# Designing a minibinder against a bacterial MscS C-terminal domain

A tryptophan, presenting its broad indole ring from a helix, was the most distinctive residue of this site. It belonged to a bacterial protein annotated as containing the C-terminal domain of the mechanosensitive ion channel MscS, and the binder designed against it had 92 residues.

Target sequence: MPNGEIKVASNLSKFFARVNLNIGIAYNSDLEKVIRVVNKVGNQLAEDKNWKEMIIKPLQFLRVDDFGDSAIIIKILGETKPIKQWDVAGEFRKRLKIAFDKNGIEIPFPQRVIHQAE

Starting binder sequence: GLSKREKLFISLKYLLEEEGLEELLKALEKAFEKYETFEDFLDALADEFYKKYPENFYYFSEPSEEEAKENMKEDFEELAEQYEEYLEEESQ

Predicted structure:
Amino acid sequence: MPNGEIKVASNLSKFFARVNLNIGIAYNSDLEKVIRVVNKVGNQLAEDKNWKEMIIKPLQFLRVDDFGDSAIIIKILGETKPIKQWDVAGEFRKRLKIAFDKNGIEIPFPQRVIHQAE
Amino acid sequence: GLSKREKLFISLKYLLEEEGLEELLKALEKAFEKYETFEDFLDALADEFYKKYPENFYYFSEPSEEEAKENMKEDFEELAEQYEEYLEEESQ
Repeated sequence: MPNGEIKVASNLSKFFARVNLNIGIAYNSDLEKVIRVVNKVGNQLAEDKNWKEMIIKPLQFLRVDDFGDSAIIIKILGETKPIKQWDVAGEFRKRLKIAFDKNGIEIPFPQRVIHQAE
Repeated sequence: GLSKREKLFISLKYLLEEEGLEELLKALEKAFEKYETFEDFLDALADEFYKKYPENFYYFSEPSEEEAKENMKEDFEELAEQYEEYLEEESQ
């Protein structure tokens, strides 16, 4: 192989992919509960035998990122092996939705006020 | 120096080869030869990757193909930027 390709290959072993999720939750949500549920799902996914080899840093709550029109926006961050981030993010969102439902945490769809007819 | 298009190509080619993803590798090489701008190259890659991973790019209650592809393009840009960070650190 050309020397340039060998150099790139040896350094790409340090590469990672970032999973960077913004999730909306209802304004009346219990933020401490949300943080616990998010972190539990992230840890459980990172410990799952089918997923652990893809995950470098478990997905965890990072911060409240903004106050949106219809939702508090929270940021969740994790790291995976490159090109695995999309599979991992998808599974995390699936498990998080189930966990939020079980814990009564609402993910609101942005809503417009529909009563302007008056 | 290398363009963002070339940096993405080199990084992604290596990763796809490591994972044995032959169909995506062929798509990467074809898109690189066909599209000379970074933006057109990104669009082509997002199309091919979306075909592979459609279910994994849906957001809660607001899934759209366009949103998924935009997120993929952001990930590809990040990969190209990591290549630049590697080169910067090595030169110091």

All structures and outcomes here were computational predictions, with no experimental check.

At the start, binder Phe49, Tyr53, Met72, Asp75 and Phe76 surrounded that tryptophan, target Trp86. Binder Phe60 reached from a loop to target Ile23, Arg93, Leu96, Lys97 and Ile107. The binder's first helix lay against target Leu12, Pro82 and Ile83, while its fourth ran past target Arg18, Phe16 and Phe15 toward the N-terminus.

Each step made several replacements in the current lead, the best design so far, which was initially the starting binder. Replacements always refer to binder positions.

## Step 1: p.Glu19Asp + p.Asn56Tyr + p.Tyr86Arg

Incorporating p.Glu19Asp + p.Asn56Tyr + p.Tyr86Arg boosted predicted affinity, and this design became the current lead. In binder helix 3, Asn56 had only grazed the target, whereas Tyr56 packed against target Trp86 and Ala89. The shorter binder Asp19 kept the salt bridge to target Lys84. Binder Arg86 gave up target Lys7 and a hydrogen bond to Asn11, lying instead along Asn11 and Phe15. The new aromatic contact plausibly helped, although the pose also shifted.

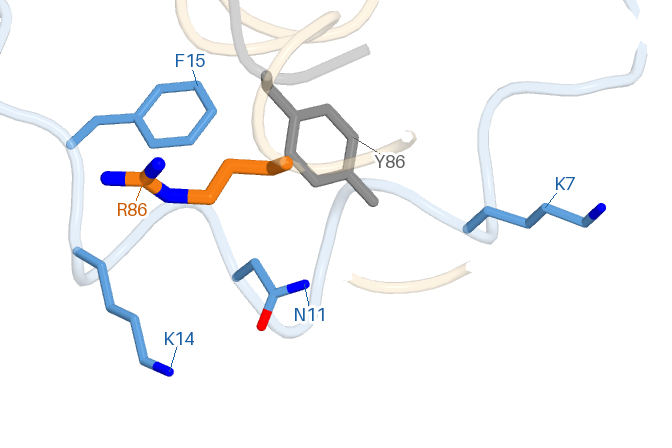
Binder p.Tyr86Arg is shown with the old side chain in gray, the new one in orange, and target Lys7, Asn11, Lys14 and Phe15 in blue. Each close-up shows one of several predicted models, with close polar atoms joined by dashes; the text follows the consensus of the predictions, so the two can differ.

## Step 2: p.Leu16Asn + p.Glu78Arg + p.Leu79Ile

Once p.Leu16Asn + p.Glu78Arg + p.Leu79Ile was made, the predicted grip was far looser than the current lead's. No reliable pose emerged, leaving only the old contacts to reason from. Binder Glu78 had formed a salt bridge with target Arg18, so arginine may have turned attraction into repulsion. Binder Leu79 had rested on target Phe15, and Leu16 had brushed target Ile83.

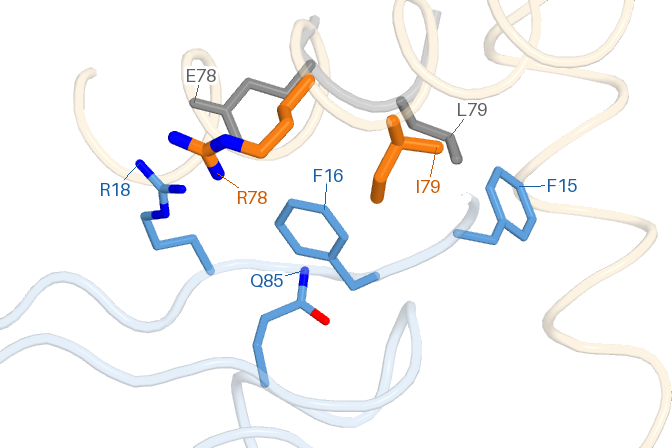
Binder p.Leu79Ile and p.Glu78Arg are shown with target Phe15, Phe16, Arg18 and Gln85.

## Step 3: p.Tyr56Phe + p.Glu62Gln + p.Pro63Tyr

The modelled effect of p.Tyr56Phe + p.Glu62Gln + p.Pro63Tyr was to weaken binding greatly. Binder Phe56 still touched target Trp86, traded Ala89 for Asp87, and made a backbone hydrogen bond to Arg93. In the binder loop, Gln62 settled on target Pro110, and Tyr63, like the proline, hardly reached target Arg93. These contacts did not explain so large a loss.

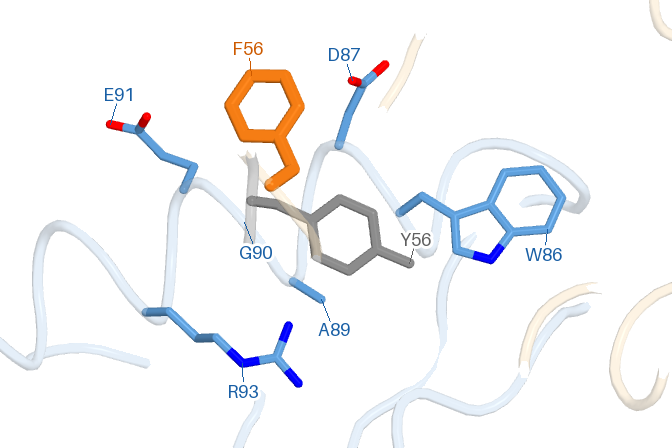
Binder p.Tyr56Phe is shown with target Trp86, Asp87, Ala89, Gly90 and Arg93.

## Step 4: p.Tyr53Phe + p.Ser61Ala + p.Leu79Met

After p.Tyr53Phe + p.Ser61Ala + p.Leu79Met, the binder showed a large loss in predicted affinity and could not be placed with confidence. Binder Tyr53 had packed on target Trp86 and Asp87, binder Ser61 on target Pro110, and binder Leu79 on target Phe15. The replacements looked conservative, but they removed hydroxyl groups and swapped a branched side chain for a flexible one. Any of these could have mattered.

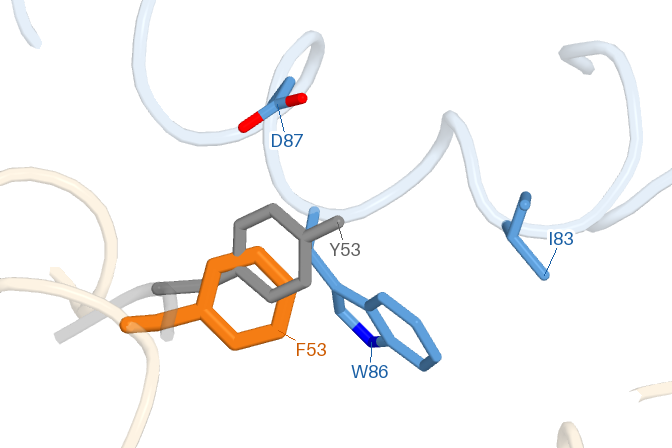
Binder p.Tyr53Phe is shown with target Ile83, Trp86 and Asp87.

## Step 5: p.Glu6Met + p.Phe9Met + p.Gln82Leu

Under p.Glu6Met + p.Phe9Met + p.Gln82Leu, computed affinity fell steeply, and no dependable complex formed. Binder Glu6 and Phe9 had made no lasting target contact. Binder Gln82, in helix 4, had lain against target Phe15 and Phe16 and hydrogen-bonded to the Phe16 backbone. A leucine side chain cannot make that bond, which made it the likeliest suspect.

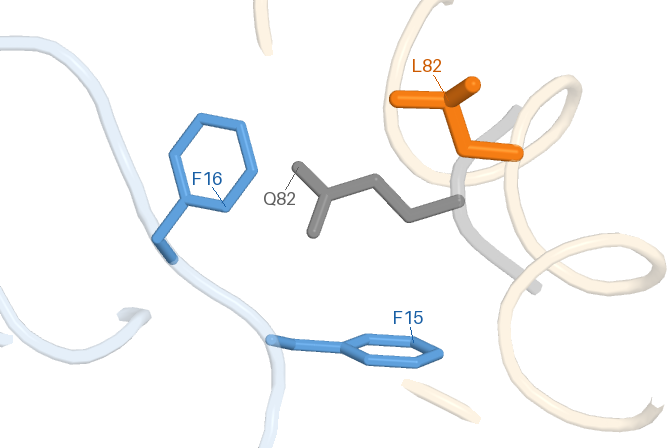
Binder p.Gln82Leu, laid onto the earlier design's pose, is shown with target Phe15 and Phe16.

## Step 6: p.Tyr14His + p.Glu62Pro + p.Glu90Arg

Incorporating p.Tyr14His + p.Glu62Pro + p.Glu90Arg sharply reduced predicted affinity and left the pose uncertain. Binder Tyr14 had covered target Leu12, and binder Glu90 had hydrogen-bonded to target Asn11. Binder Glu62 had been at the margin of the interface, but proline restricts the backbone and might have distorted the loop carrying Phe60.

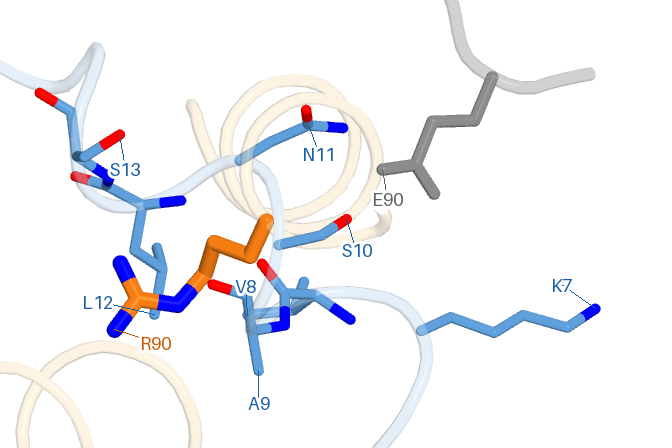
Binder p.Glu90Arg, laid onto the earlier design's pose, is shown with target residues Lys7 through Ser13.

## Step 7: p.Glu6Tyr + p.Pro63Ala + p.Gln82Arg

Once p.Glu6Tyr + p.Pro63Ala + p.Gln82Arg was made, the binder was expected to hold much more loosely than the current lead, and it found no convincing pose. Binder Glu6 and Pro63 had contributed little contact, which again pointed to Gln82. Arginine can donate hydrogen bonds, but its length and charge may have suited the target's Phe16 backbone less well than glutamine's amide.

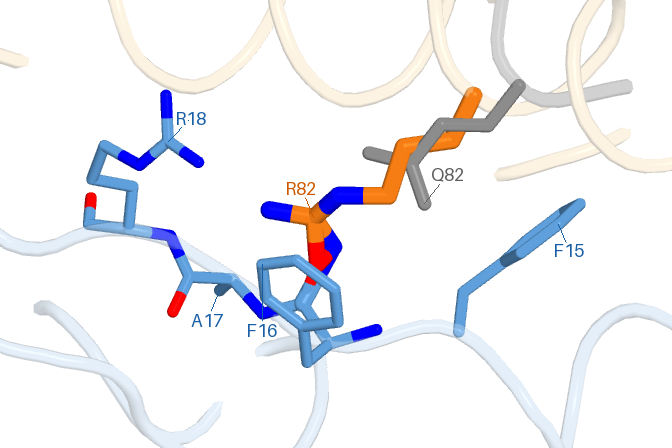
Binder p.Gln82Arg is shown with target Phe15, Phe16, Ala17 and Arg18.

## Step 8: p.Asp19Glu + p.Ser61Gly + p.Pro63Met

What p.Asp19Glu + p.Ser61Gly + p.Pro63Met did to modelled binding was weaken it severely, with no trustworthy placement. Glutamate at binder position 19 had already paired with target Lys84 in the starting design, so the loop replacements seemed the more probable cause. Adding glycine and removing proline both increase flexibility, here beside binder Phe60.

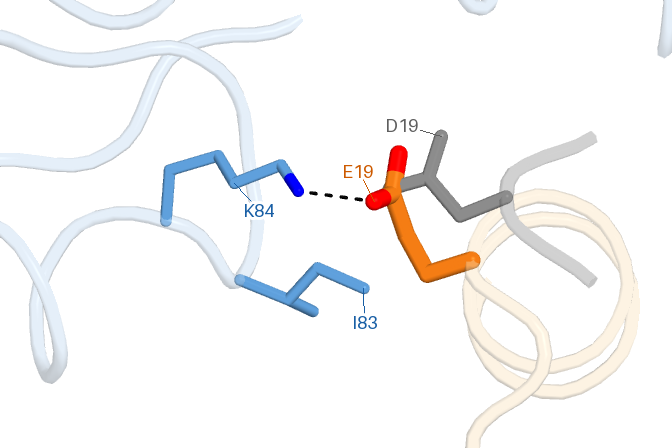
Binder p.Asp19Glu is shown with target Ile83 and Lys84.

## Step 9: p.Tyr53Lys + p.Pro54Lys + p.Arg86Tyr

After p.Tyr53Lys + p.Pro54Lys + p.Arg86Tyr, the binder showed a gain in predicted affinity and became the current lead. Binder Lys53 kept the old tyrosine's packing on target Trp86 and added a salt bridge to Asp87. Lysine's hydrocarbon stem and charged tip suit such neighbours. The restored binder Tyr86 retained target Asn11 and Phe15, and added packing and a backbone hydrogen bond at Val8. Binder position 54 stayed clear of the target. The separate contributions were unresolved.

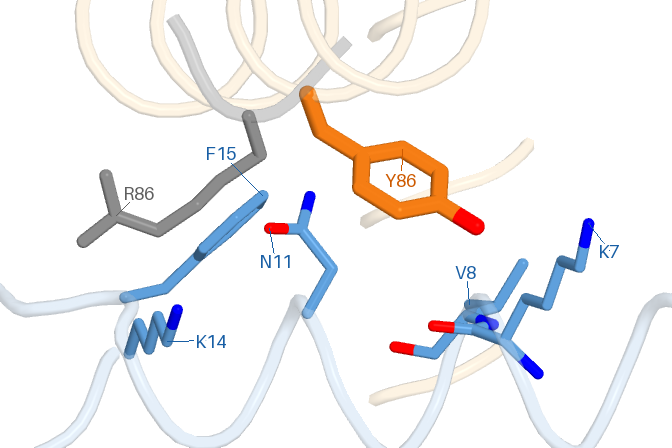
Binder p.Arg86Tyr is shown with target Lys7, Val8, Asn11, Lys14 and Phe15.

## Step 10: p.Phe57Asn + p.Glu78Lys + p.Tyr86Val

Under p.Phe57Asn + p.Glu78Lys + p.Tyr86Val, predicted affinity dropped a long way, and the binding mode was unresolved. Lysine put a positive charge where binder Glu78 had paired with target Arg18. Valine lacked the reach and hydroxyl with which binder Tyr86 had engaged target Val8, Asn11 and Phe15. Either could have been costly, whereas binder Phe57 had only skimmed target Arg93.

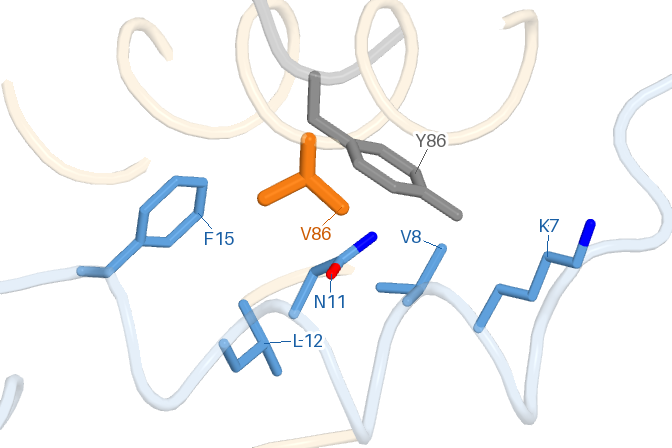
Binder p.Tyr86Val is shown with target Lys7, Val8, Asn11, Leu12 and Phe15.

## Step 11: p.Phe60Trp + p.Asp75Tyr + p.Glu90Trp

Incorporating p.Phe60Trp + p.Asp75Tyr + p.Glu90Trp reduced computed affinity. Binder Trp60 left the phenylalanine's pocket around target Ile23, Leu96 and Ile107 and lay on target Trp86, perhaps because it was too bulky. Binder Tyr75 exchanged hydrogen bonds to target Gln85 and Trp86 for broad packing, and binder Trp90 reached target Lys7. The added contacts apparently did not repay those lost.

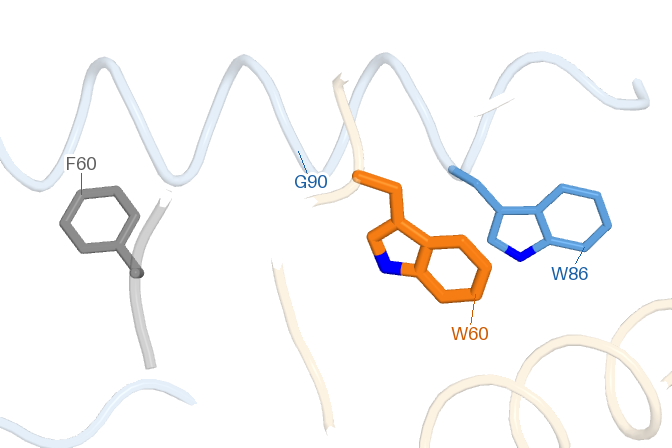
Binder p.Phe60Trp is shown with target Trp86 and Gly90, the old binder laid onto the new pose.

## Step 12: p.Leu15Met + p.Phe57Val + p.Gln82Arg

Once p.Leu15Met + p.Phe57Val + p.Gln82Arg was made, the modelled grip was far weaker than the current lead's, without a credible pose. Binder Leu15 had sat on target Pro82 and Ile83, and binder Phe57 had been peripheral. Arginine at binder position 82 had now fared badly with different companions, strengthening the inference that glutamine's fit against target Phe16 mattered.

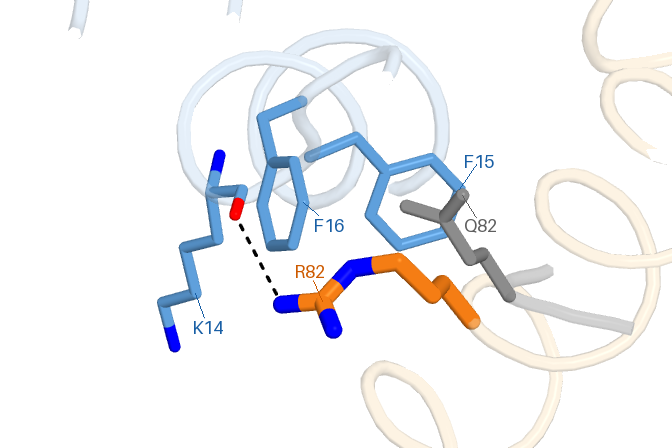
Binder p.Gln82Arg is shown with target Lys14, Phe15 and Phe16.

## Step 13: p.Phe60Gln + p.Glu78Gln + p.Glu90Ala

The predicted effect of p.Phe60Gln + p.Glu78Gln + p.Glu90Ala was to weaken binding. The polar binder Gln60 abandoned the largely hydrophobic pocket and only grazed target Phe109. The neutral binder Gln78 lost the salt bridge to target Arg18, while binder position 90 had no stable contact before or after. A new salt bridge from binder Glu62 to target Arg93 seemingly could not compensate.

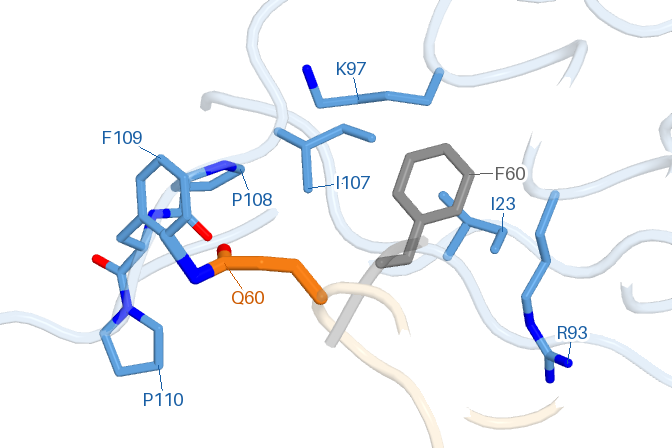
Binder p.Phe60Gln is shown with target Ile23, Arg93, Lys97, Ile107 and Phe109.

## Step 14: p.Lys53Val + p.Gln82Asn + p.Glu90Asp

After p.Lys53Val + p.Gln82Asn + p.Glu90Asp, the binder showed a heavy loss in predicted affinity and had no well-defined position. Valine could not reproduce the salt bridge from binder Lys53 to target Asp87. Binder Asn82 kept the amide but was a methylene shorter, possibly too short to reach the target's Phe16 backbone. Binder Glu90 had held no persistent contact.

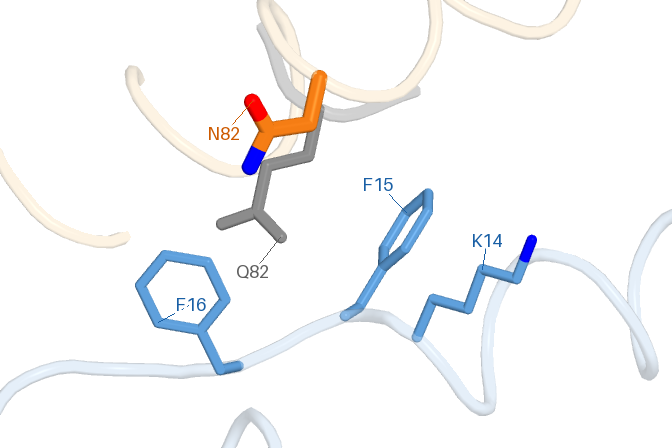
Binder p.Gln82Asn, laid onto the earlier design's pose, is shown with target Lys14, Phe15 and Phe16.

## Step 15: p.Ser11Met + p.Tyr14Asn + p.Leu15Val

Under p.Ser11Met + p.Tyr14Asn + p.Leu15Val, predicted affinity went up, and this design became the current lead. All three lay in binder helix 1. Met11 reached target Phe15, where serine had only brushed target Leu12. Binder Asn14 gave up the tyrosine's packing on target Ala9 and Leu12, while binder Val15 kept target Pro82 and Ile83. Binder Leu79 moved from target Phe15 to Pro82. The gain may have reflected better hydrophobic packing around target Phe15, though no replacement was tested alone.

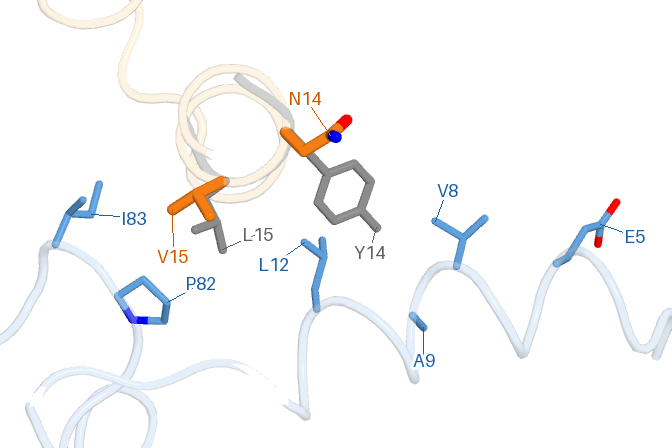
Binder p.Leu15Val and p.Tyr14Asn are shown with target Val8, Ala9, Leu12, Pro82 and Ile83.

## Step 16: p.Asn14Val + p.Phe49Leu + p.Tyr86Asn

Incorporating p.Asn14Val + p.Phe49Leu + p.Tyr86Asn greatly reduced predicted affinity. Binder Val14 gained packing on target Glu5, Val8, Ala9 and Leu12, and binder Leu49 still touched target Trp86. Binder Asn86 kept target Lys14 but lost Phe15. The pose shifted, and binder Tyr56 lost target Trp86 and Asp87. Contacts near the target's N-terminus seemed a poor exchange for those at the centre.

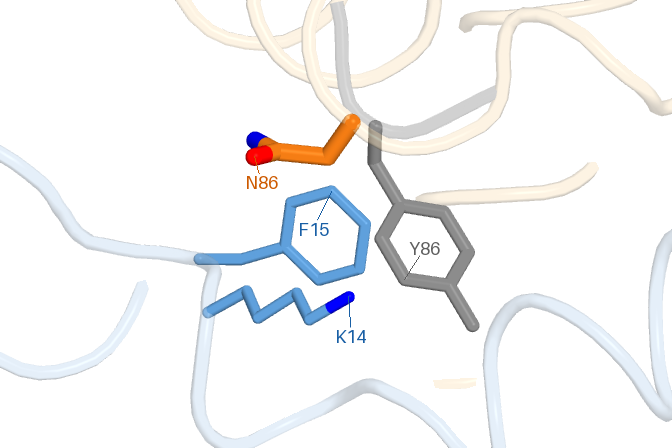
Binder p.Tyr86Asn is shown with target Lys14 and Phe15, the old binder laid onto the new pose.

## Step 17: p.Met11Ala + p.Asp19Glu + p.Tyr56Pro

Once p.Met11Ala + p.Asp19Glu + p.Tyr56Pro was made, the binder was predicted to grip more loosely than the current lead. Binder Glu19 preserved the salt bridge to target Lys84. However, binder Ala11 no longer reached target Phe15, and binder Pro56 lost target Trp86, Asp87 and Gly90. Binder Glu55 also came close to the like-charged target Glu91. The missing packing offered the simplest explanation.

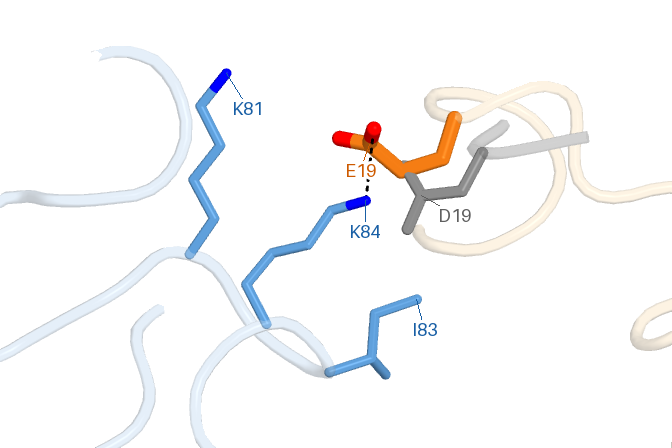
Binder p.Asp19Glu is shown with target Lys81, Ile83 and Lys84.

## Step 18: p.Asp19Arg + p.Leu79His + p.Tyr86Ile

What p.Asp19Arg + p.Leu79His + p.Tyr86Ile did to computed binding was weaken it markedly. Binder Arg19 lost the salt bridge to target Lys84 and turned to Lys81 and the Pro82 backbone. Binder His79 hydrogen-bonded to the target's Phe16 backbone, and binder Ile86 kept target Lys14 and Phe15. The pose shifted, separating binder Tyr56 from target Trp86 and binder Val15 from target Ile83. The charge reversal may have contributed to that displacement.

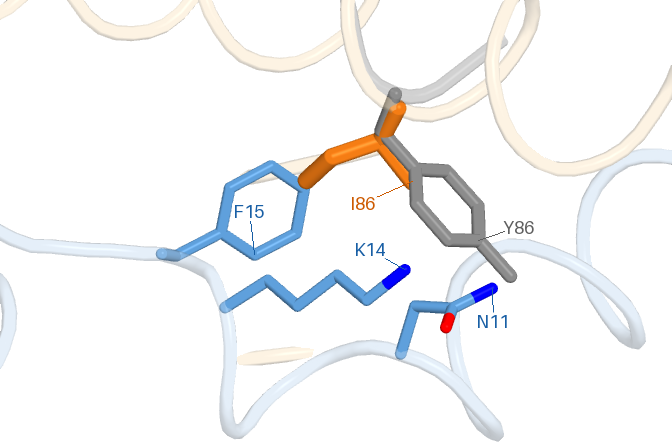
Binder p.Tyr86Ile is shown with target Asn11, Lys14 and Phe15, the old binder laid onto the new pose.

## The resulting design

The best design came from step 15 and carried p.Ser11Met + p.Tyr14Asn + p.Leu15Val + p.Glu19Asp + p.Tyr53Lys + p.Pro54Lys + p.Asn56Tyr. Its predicted binding was far better than the starting binder's, and its interface was modelled with confidence.

Final binder sequence: GLSKREKLFIMLKNVLEEDGLEELLKALEKAFEKYETFEDFLDALADEFYKKKKEYFYYFSEPSEEEAKENMKEDFEELAEQYEEYLEEESQ

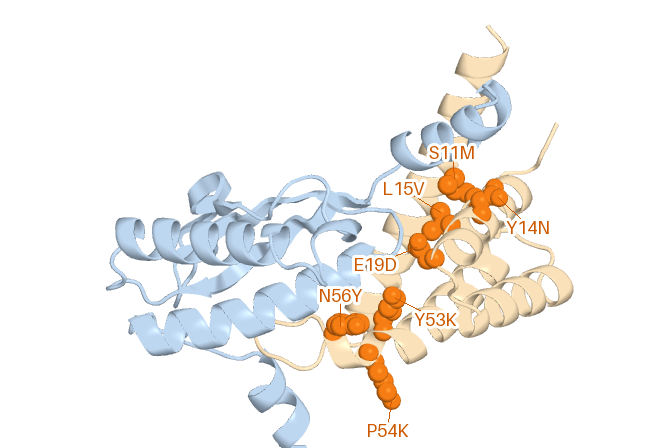
The whole final complex is shown with the target in pale blue, the binder in pale orange, and side chains that differ from the start as orange spheres.

## What this target wanted from a binder

Because replacements came in groups, these preferences were inferences. The predictions favored enclosing target Trp86 with binder Phe49, Tyr56, Phe57, Met72 and Phe76, with Asp75 supplying hydrogen bonds. They favored phenylalanine at binder position 60, since neither tryptophan nor glutamine stayed in its pocket.

Around target Phe15 and Phe16, the predictions favored binder Met11, Tyr86 and especially Gln82, whose replacement always accompanied a large loss. Aliphatic side chains, binder Val15 and Leu79, suited target Pro82. Complementary charges completed the interface: binder Asp19 faced target Lys84, binder Lys53 faced target Asp87, and binder Glu78 faced target Arg18.

The predictions disfavored positive charges at binder positions 19 and 78, remodelling the loop at binder positions 61 to 63, and gaining peripheral contacts at the expense of packing on target Trp86.